# Antibody Fv mutants against a Flavobacteriales histidine phosphatase family protein

Target sequence: MPKKLITLLVLVFGFQSCQIAQKGELFTIYLVRHSEKDLASENEADPPLTKCGKQRSESLSRFLEDVKLDAIYSTDYSRTINTAKPTANSKELKIEKYNPRDLVGFSKLLIDAKKDVLVVGHSNTTGVLAGLLIGEELGEIDLDIYDRIYQVVISNENGRLHVFHSPFACKE

Starting Fv, with heavy (HC) and light (LC) chains each numbered sequentially: VH: QVQLVQSGAEVKKPGASVKVSCKASGYTFTNAFMHWVRQAPGQRPEWMGWIHPELDLIKYSQKFQDRVNLTRDTSASTVFMELINLRFEDTAIYYCIRLNDLGPWGQGTLVTVSS VL: EIVLTQSPLSLPVTLGQPASISCRSSQDLLRSTGEYSLNWFQQRPGQSPRRLIYKASNRDSGVPDRFSGSGSGTDFTLRISRVEAEDIGVYYCMQAKRLTLTFGQGTRLEIK

This is the structural model for those sequences.
């Protein structure tokens, strides 16, 4: 007669693997709107950065100089890509693209990846995405605000938001 | 002032569908989440999902995800909730809700599913 | 999923006496802003729900001061200092953390 004791042990091992939760994984997401765009550009759909916008983008790179980043994300617009570019060059990271029309999916991707990242978006997407990451309703960034930096610290899918202002100001 | 005005009561047969509208005024329609909740007779309210009208972002509750469709018409400041393959237990008052410190509920739309 | 459990489910009271309703959450309701995502609603017979309390303790506009909310973490309480006849109805706690809404079972308040 075969003994059935070994079959029960296999089931017990399966349940134990489900109990191994990851230790408190702490990771940080930095979110910014693209820097100042050229309102006089003939390309109204995809205007480039102004000179000041390029300088603000360099200032962002200095702000993040001692922050370890694992990835950098941008929407597929000149202004968002070029806002990310000084940081990407300094960190030797590629700029990965995301779809601003699927922020629900993107927020899940960020939470599941558990990486320290920079995300560059738009006035109407950056606050909404920060809100999705912390499970709260956040509004748009006013069109004249370019100095806001959202820091979202996530632990065990719970997010905490800090809001900073870049000290950089455009000279005129 | 914020106002949410819903379409009128409907009577439907099992297997049909219903589309309830919610017209918003008194705030910037496009940049705020709109939630849908229903309350069956004698039951607690239950959440069905939300839509962000400007970005067309949508999240459904797991219970309704196969039967509910949220859409919007930004030019009319209106969101829509469609529920398909109606059953008797779908008889309820359906509400749109804007959640903030002053977010009102819509007046409610009674949907009756009767053979 | 965040589950809210109310007690009692039925609350008969004498006019002019105080009433208390408890709501327990399966998860901490503290938001990143330092505020609790816990609301209290009143539903009078035949009417739509009316918000009484938001952020655990803030009274909504037009709500009489005999209504108060308290609590933290996972345990919350709605108090009515002196019950009046118009307070008859069902009371719900509701949470909106993570942009999803869940409601307690409701507490039916009745006058003895």
């Amino acid at each position: 007669m075969p003994k059935k004791l070994i079959t029960l042990l296999v089931l017990v091992f399966g349940f134990q693997s489900c109990q191994i939760a990851q230790k408190g994984e702490l990771f940080t997401i930095y979110l910014v709107r693209h820097s100042e765009k050229d309102l006089a550009s003939e390309n109204e759909a995809d205007p480039p950065l102004t000179k000041c916008g390029k300088q603000r983008s360099e200032s962002l790179s200095r702000f993040l100089e001692d922050v370890k980043l694992d990835a950098i994300y941008s929407t597929d617009y000149s202004r968002t890509i070029n806002t990310a570019k000084p940081t990407a060059n300094s960190k030797e990271l590629k700029i990965e693209k995301y779809n601003p029309r699927d922020l629900v999916g993107f927020s899940k991707l960020l939470i599941d990846a558990k990486k320290d990242v920079l995300v560059v978006g738009h006035s109407n997407t950056t606050g909404v995405l920060a809100g999705l990451l912390i499970g709260e309703e956040l509004g748009e960034i006013d069109l004249d605000i370019y100095d806001r930096i959202y820091q979202v610290v996530i632990s065990n899918e719970n997010g905490r938001l800090h809001v900073f202002h870049s000290p950089f100001a455009c000279k005129e | 002032q914020v106002q949410l005005v819903q379409s009128g009561a409907e009577v439907k047969k099992p297997g049909a569908s219903v589309k309830v509208s919610c017209k918003a005024s008194g705030y910037t329609f496009t940049n705020a989440f709109m939630h849908w909740v229903r309350q069956a007779p004698g039951q607690r309210p239950e959440w069905m999902g939300w839509i962000h009208p400007e970005l067309d972002l949508i999240k459904y509750s797991q219970k309704f995800q196969d039967r509910v469709n949220l859409t919007r018409d930004t030019s009319a400041s209106t969101v829509f909730m469609e529920l398909i393959n109606l059953r008797f237990e779908d008889t309820a008052i359906y509400y749109c809700i804007r959640l903030n410190d002053l977010g009102p509920w819509g007046q409610g739309t009674l949907v009756t599913v009767s053979s | 999923e965040i589950v809210l459990t109310q007690s009692p489910l039925s609350l008969p009271v004498t006019l002019g006496q105080p009433a208390s309703i408890s709501c327990r959450s399966s998860q901490d309701l503290l938001r990143s802003t330092g505020e609790y995502s816990l609301n209290w609603f009143q539903q009078r017979p035949g009417q739509s729900p009316r918000r009484l309390i938001y952020k655990a303790s803030n009274r909504d506009s037009g709500v009489p001061d005999r209504f108060s909310g308290s609590g933290s973490g996972t345990d919350f309480t709605l108090r009515i200092s002196r019950v009046e006849a118009e307070d008859i109805g069902v009371y719900y706690c509701m949470q909106a953390k993570r942009l999803t809404l869940t409601f307690g079972q409701g507490t039916r308040l009745e006058i003895k």

All structures and binding outcomes are predictions from modeled interfaces, not measurements.

## HC F33W and LC R31F

Predicted binding is much weaker than for the starting design. In CDR-H1, HC Trp33 keeps phenylalanine's packing and backbone hydrogen bond with target Glu137 and also reaches Val128 and Leu132. In CDR-L1, LC Phe31 rests against target Glu136 as arginine did, but without a complementary charge. The pose shifts, perhaps to accommodate the new rings.

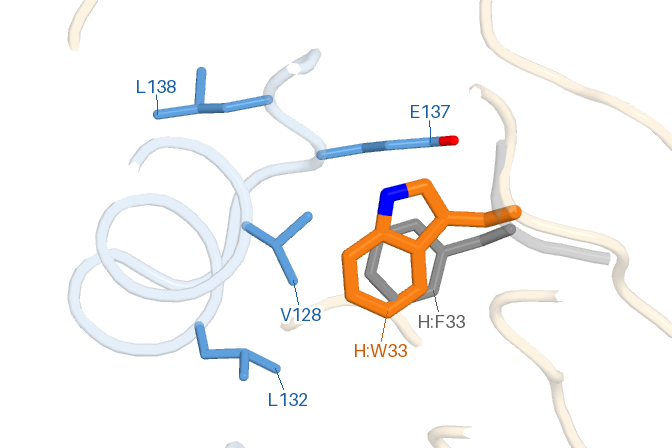
HC F33W near target Val128, Leu132 and Glu137, with the old side chain gray, the new one orange and target residues blue. Dashes in these pictures mark polar contacts in a single prediction; only those that persist from model to model count as bonds in the text.

## HC W50M and HC L57F

These CDR-H2 edits give a predicted loss. HC Trp50 covers hydrophobic target Val104 and Leu132, whereas methionine makes no lasting contact. HC Phe57 takes over that patch, leaving leucine's place at target Asp102 and Leu103. The pose moves, and new hydrogen bonds to target Arg101 and Glu137 apparently do not compensate for the disturbed packing.

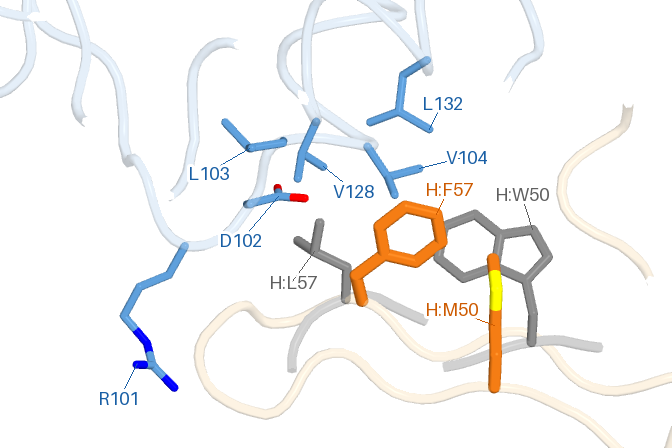
HC W50M and L57F near target Leu103, Val104 and Leu132.

## HC F33L and LC R98S

Predicted binding is essentially unchanged, and the starting design remains the current lead. HC Leu33 preserves the contacts with target Glu137, suggesting that a ring is dispensable. In CDR-L3, LC Ser98 gives up arginine's hydrogen bonds to target Gly135, Glu157 and Asn158. New LC contacts with target Glu136, Glu137 and Leu161 may offset this.

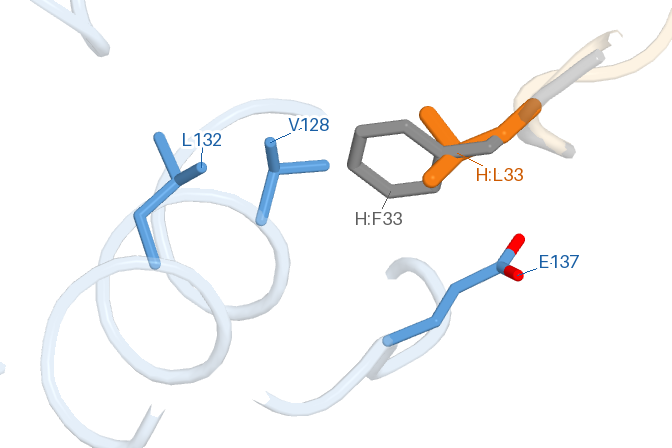
HC F33L beside target Val128, Leu132 and Glu137.

## HC L99F, LC A96R and LC L99P

The mutant shows a large predicted loss and cannot be placed reliably. HC Leu99, in CDR-H3, and LC Ala96 only graze the target in the current lead. LC Leu99, however, packs against target Glu136 and Glu137 and forms a backbone hydrogen bond with Gly135. Proline lacks an amide hydrogen and could disrupt that pairing.

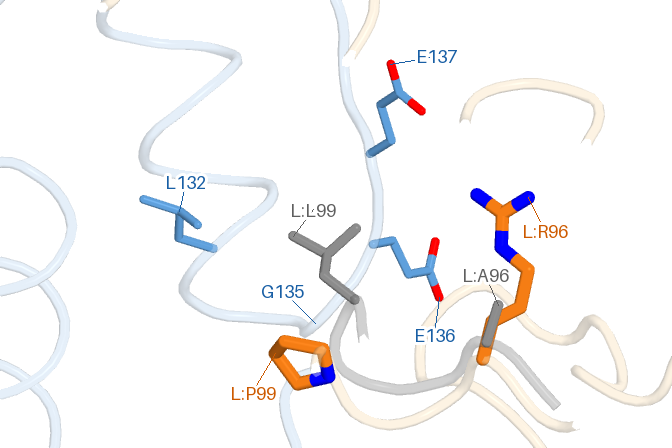
LC A96R and L99P overlaid on the earlier pose, near target Gly135, Glu136 and Glu137.

## HC A32M, HC L55T and LC S32F

Predicted binding is far weaker, with no dependable pose. HC Ala32 only brushes target Glu137. Threonine offers less hydrophobic surface than HC Leu55, which lies against target Asn124, Thr125 and Val128. Phenylalanine removes the hydroxyl of LC Ser32, a hydrogen-bond partner of target Glu136. Any of the edits could contribute.

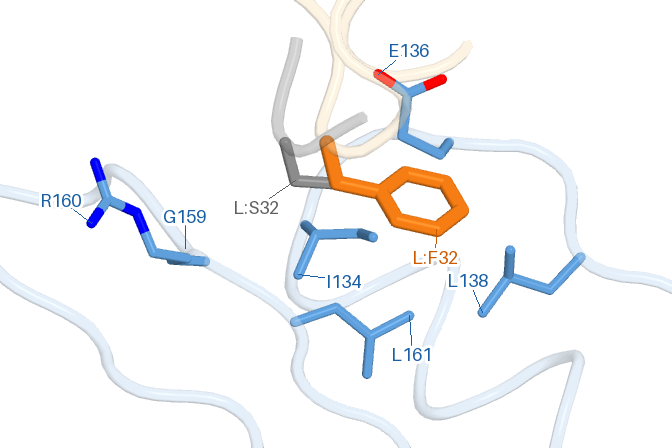
LC S32F near target Ile134, Glu136 and Leu161.

## HC L55F, LC R31H and LC S32G

A large predicted loss follows, and the binding mode is uncertain. A rigid ring may fit poorly where HC Leu55 meets target Thr125 and Val128. The CDR-L1 edits strip both a positive charge and a hydroxyl from beside target Glu136.

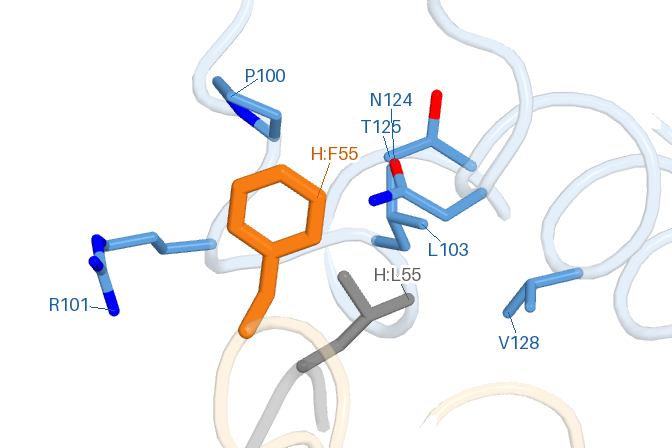
HC L55F near target Asn124, Thr125 and Val128.

## HC F33Y, HC H52Y and LC T100I

Predicted binding is stronger, and this mutant becomes the current lead. HC Tyr33 still packs against target Glu137, though without the backbone hydrogen bond in this model. HC Tyr52 replaces histidine against target Val128, which a larger ring may cover better. LC position 100 makes no consistent contact before or after. The contacts alone do not explain the gain.

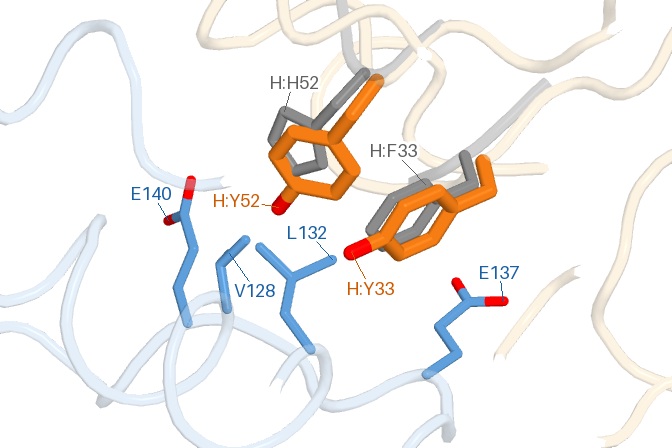
HC F33Y and H52Y near target Val128, Glu137 and Glu140.

## HC L55H and HC L99N

This pair produces a large predicted loss, leaving no trustworthy pose. Polar histidine may be a poor substitute for HC Leu55 against target Thr125 and Val128. HC Leu99 scarcely reaches target Glu137, so any effect of asparagine there could be indirect, through the shape of CDR-H3.

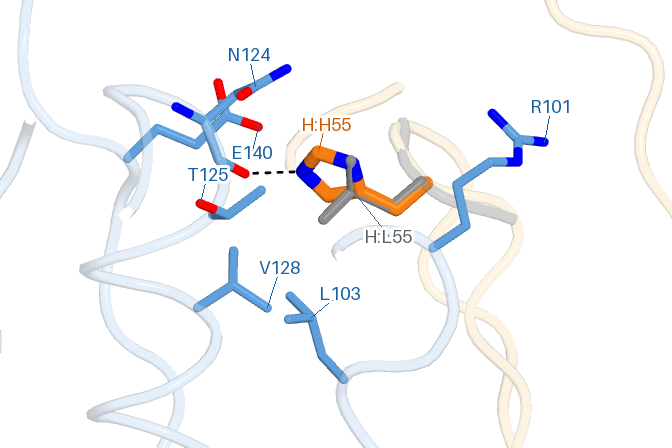
HC L55H near target Asn124, Thr125 and Val128.

## HC L57Y, LC K97R and LC R98Y

The mutant is predicted to bind much more weakly, and its placement is unresolved. Tyrosine adds bulk where HC Leu57 meets target Leu103. In the current lead, LC Lys97 and Arg98 hydrogen-bond to target Asn158, and Arg98 also engages Gly135 and Glu157. The earlier tolerance of LC Ser98 suggests that losing arginine is not the whole explanation.

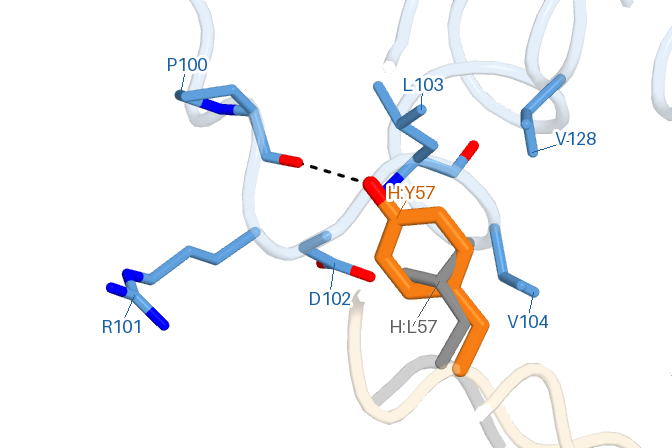
HC L57Y near target Asp102, Leu103 and Val104.

## HC E54Q and LC R31S

The result is a predicted gain, and both edits enter the current lead. HC Glu54, in CDR-H2, sits close to the like-charged target Glu140. Neutral glutamine probably relieves that repulsion, and it packs against and hydrogen-bonds to target Asn124. LC Ser31 largely gives up arginine's contact with target Glu136, while LC Ser32 gains one with Ile134. Neither edit is tested alone.

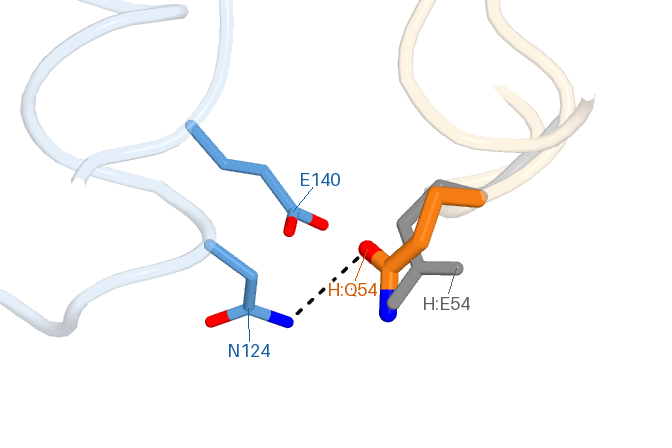
HC E54Q with target Asn124 and Glu140.

## HC A32S, HC N100K and LC T33S

Predicted binding is stronger, and all three edits are carried forward. HC Ser32 hydrogen-bonds to target Glu137, where alanine has no stable contact. In CDR-H3, HC Lys100 packs against the same glutamate, which asparagine hardly reaches. The hydroxyl and positive charge plausibly suit this acidic site, outweighing lost contacts with target Ile134, Glu140 and Leu161. LC position 33 remains without a steady partner.

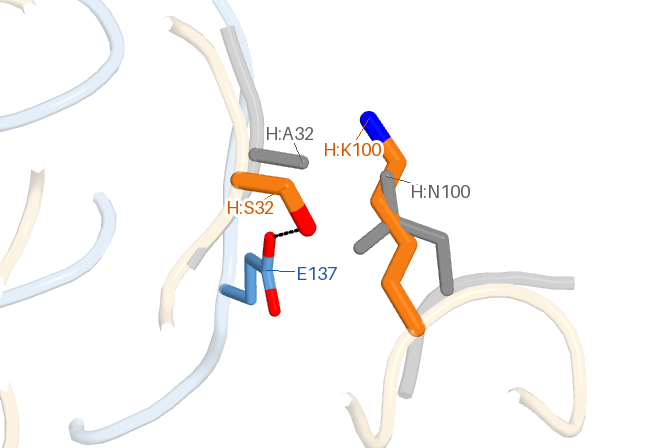
HC A32S and N100K around target Glu137.

## HC Y33I, LC S32I and LC L99I

The isoleucine edits bring a large predicted loss. HC Ile33 retains the current lead's contacts with target Glu137. LC Ile32 gains packing on target Ile134 and Gly159 through Leu161 but forfeits serine's side-chain hydrogen bond to Glu136. LC Ile99 loses the backbone bond to target Gly135 and packs only against Glu136. The added packing seems a poor exchange for these bonds.

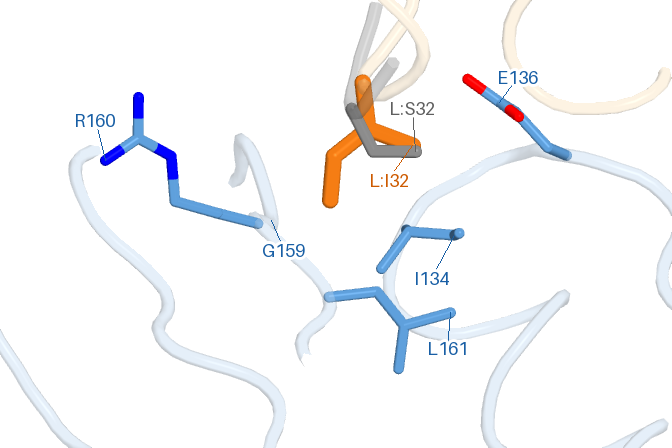
LC S32I near target Ile134, Glu136 and Leu161.

## HC L57W and LC S32L

Predicted binding is much weaker, and no convincing pose emerges. Tryptophan may be too large for the place HC Leu57 occupies beside target Leu103. Like the other replacements for LC Ser32, leucine has no side-chain donor for target Glu136.

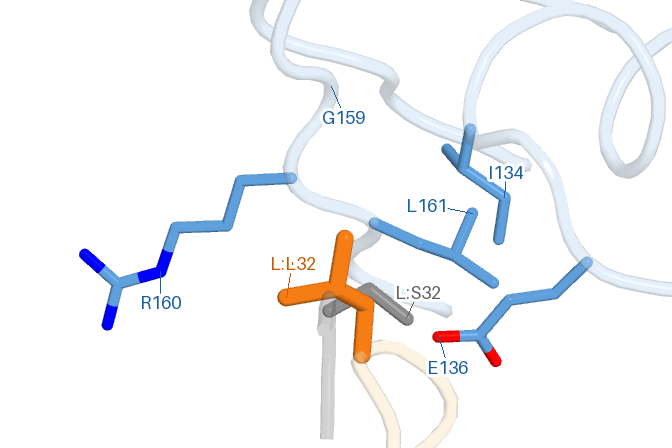
LC S32L near target Ile134, Glu136 and Leu161.

## HC L55E and HC L57M

Here the predicted loss is large. HC Glu55 abandons leucine's packing and only skims target Pro100, Arg101 and Asn124, probably because a carboxylate is unsuited to the surface around Val128. HC Met57 keeps target Leu103 and adds Val104, but HC Gln54 loses its hydrogen bond to target Asn124.

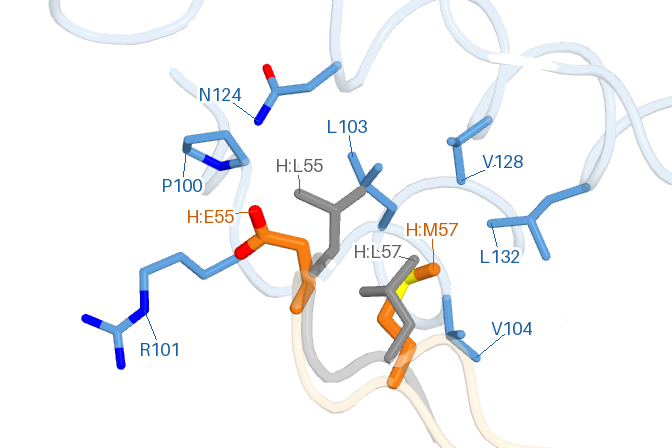
HC L55E and L57M near target Leu103, Val104, Asn124 and Val128.

## HC Y33F, HC K100N and LC R98D

Predicted binding is weaker, so the current lead stands. The HC reversions remove the backbone hydrogen bond of Tyr33 and the packing of Lys100, both with target Glu137. LC Asp98 keeps the backbone bond to target Gly135 but loses arginine's salt bridge to Glu157 and hydrogen bond to Asn158. The extra negative charge likely disfavors this acidic surface.

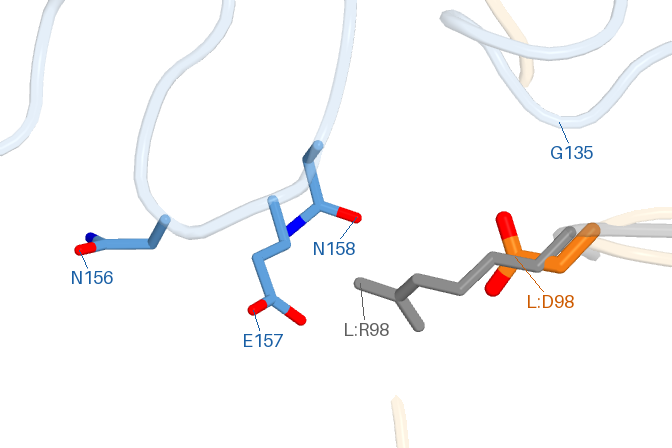
LC R98D near target Gly135, Glu157 and Asn158.

## Final design

The best design carries HC A32S, F33Y, H52Y, E54Q and N100K with LC R31S, T33S and T100I. Its interface is confidently modeled, and predicted binding is far stronger than at the start.

Final sequence: VH: QVQLVQSGAEVKKPGASVKVSCKASGYTFTNSYMHWVRQAPGQRPEWMGWIYPQLDLIKYSQKFQDRVNLTRDTSASTVFMELINLRFEDTAIYYCIRLKDLGPWGQGTLVTVSS VL: EIVLTQSPLSLPVTLGQPASISCRSSQDLLSSSGEYSLNWFQQRPGQSPRRLIYKASNRDSGVPDRFSGSGSGTDFTLRISRVEAEDIGVYYCMQAKRLILTFGQGTRLEIK

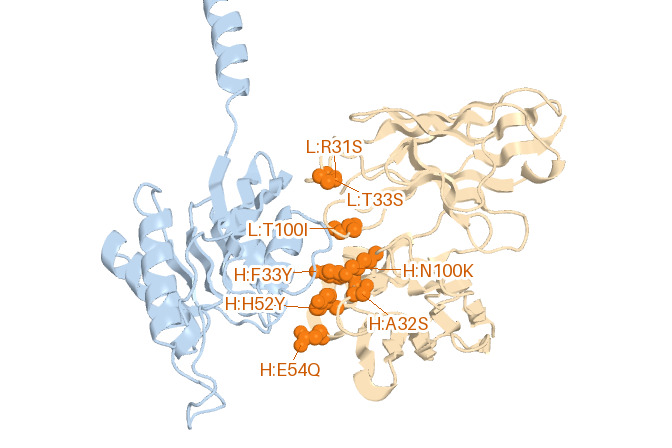
The final complex, with the target pale blue, the binder pale orange and changed side chains as orange spheres.

## What the predictions favor

Every mutant combines edits, so individual preferences are inferences. On the hydrophobic patch formed by target Leu103, Val104, Val128 and Leu132, the predictions favor aromatic HC Trp50 and Tyr52 alongside aliphatic Leu55 and Leu57. Every mutant replacing either leucine shows a predicted loss.

The acidic target loop favors hydrogen-bond donors and well-placed positive charge: HC Ser32, Tyr33 and Lys100 at Glu137, small, polar LC Ser32 at Glu136, and neutral HC Gln54 between Asn124 and Glu140. LC Arg98 and Leu99 pair with the backbone of target Gly135. Arg98 also complements target Glu157, although serine is tolerated in one mutant.

The predictions argue against acidic residues at HC 54, HC 55 and LC 98, aromatic rings at HC 55 and 57, loss of the LC Ser32 hydroxyl, and proline or isoleucine at LC 99.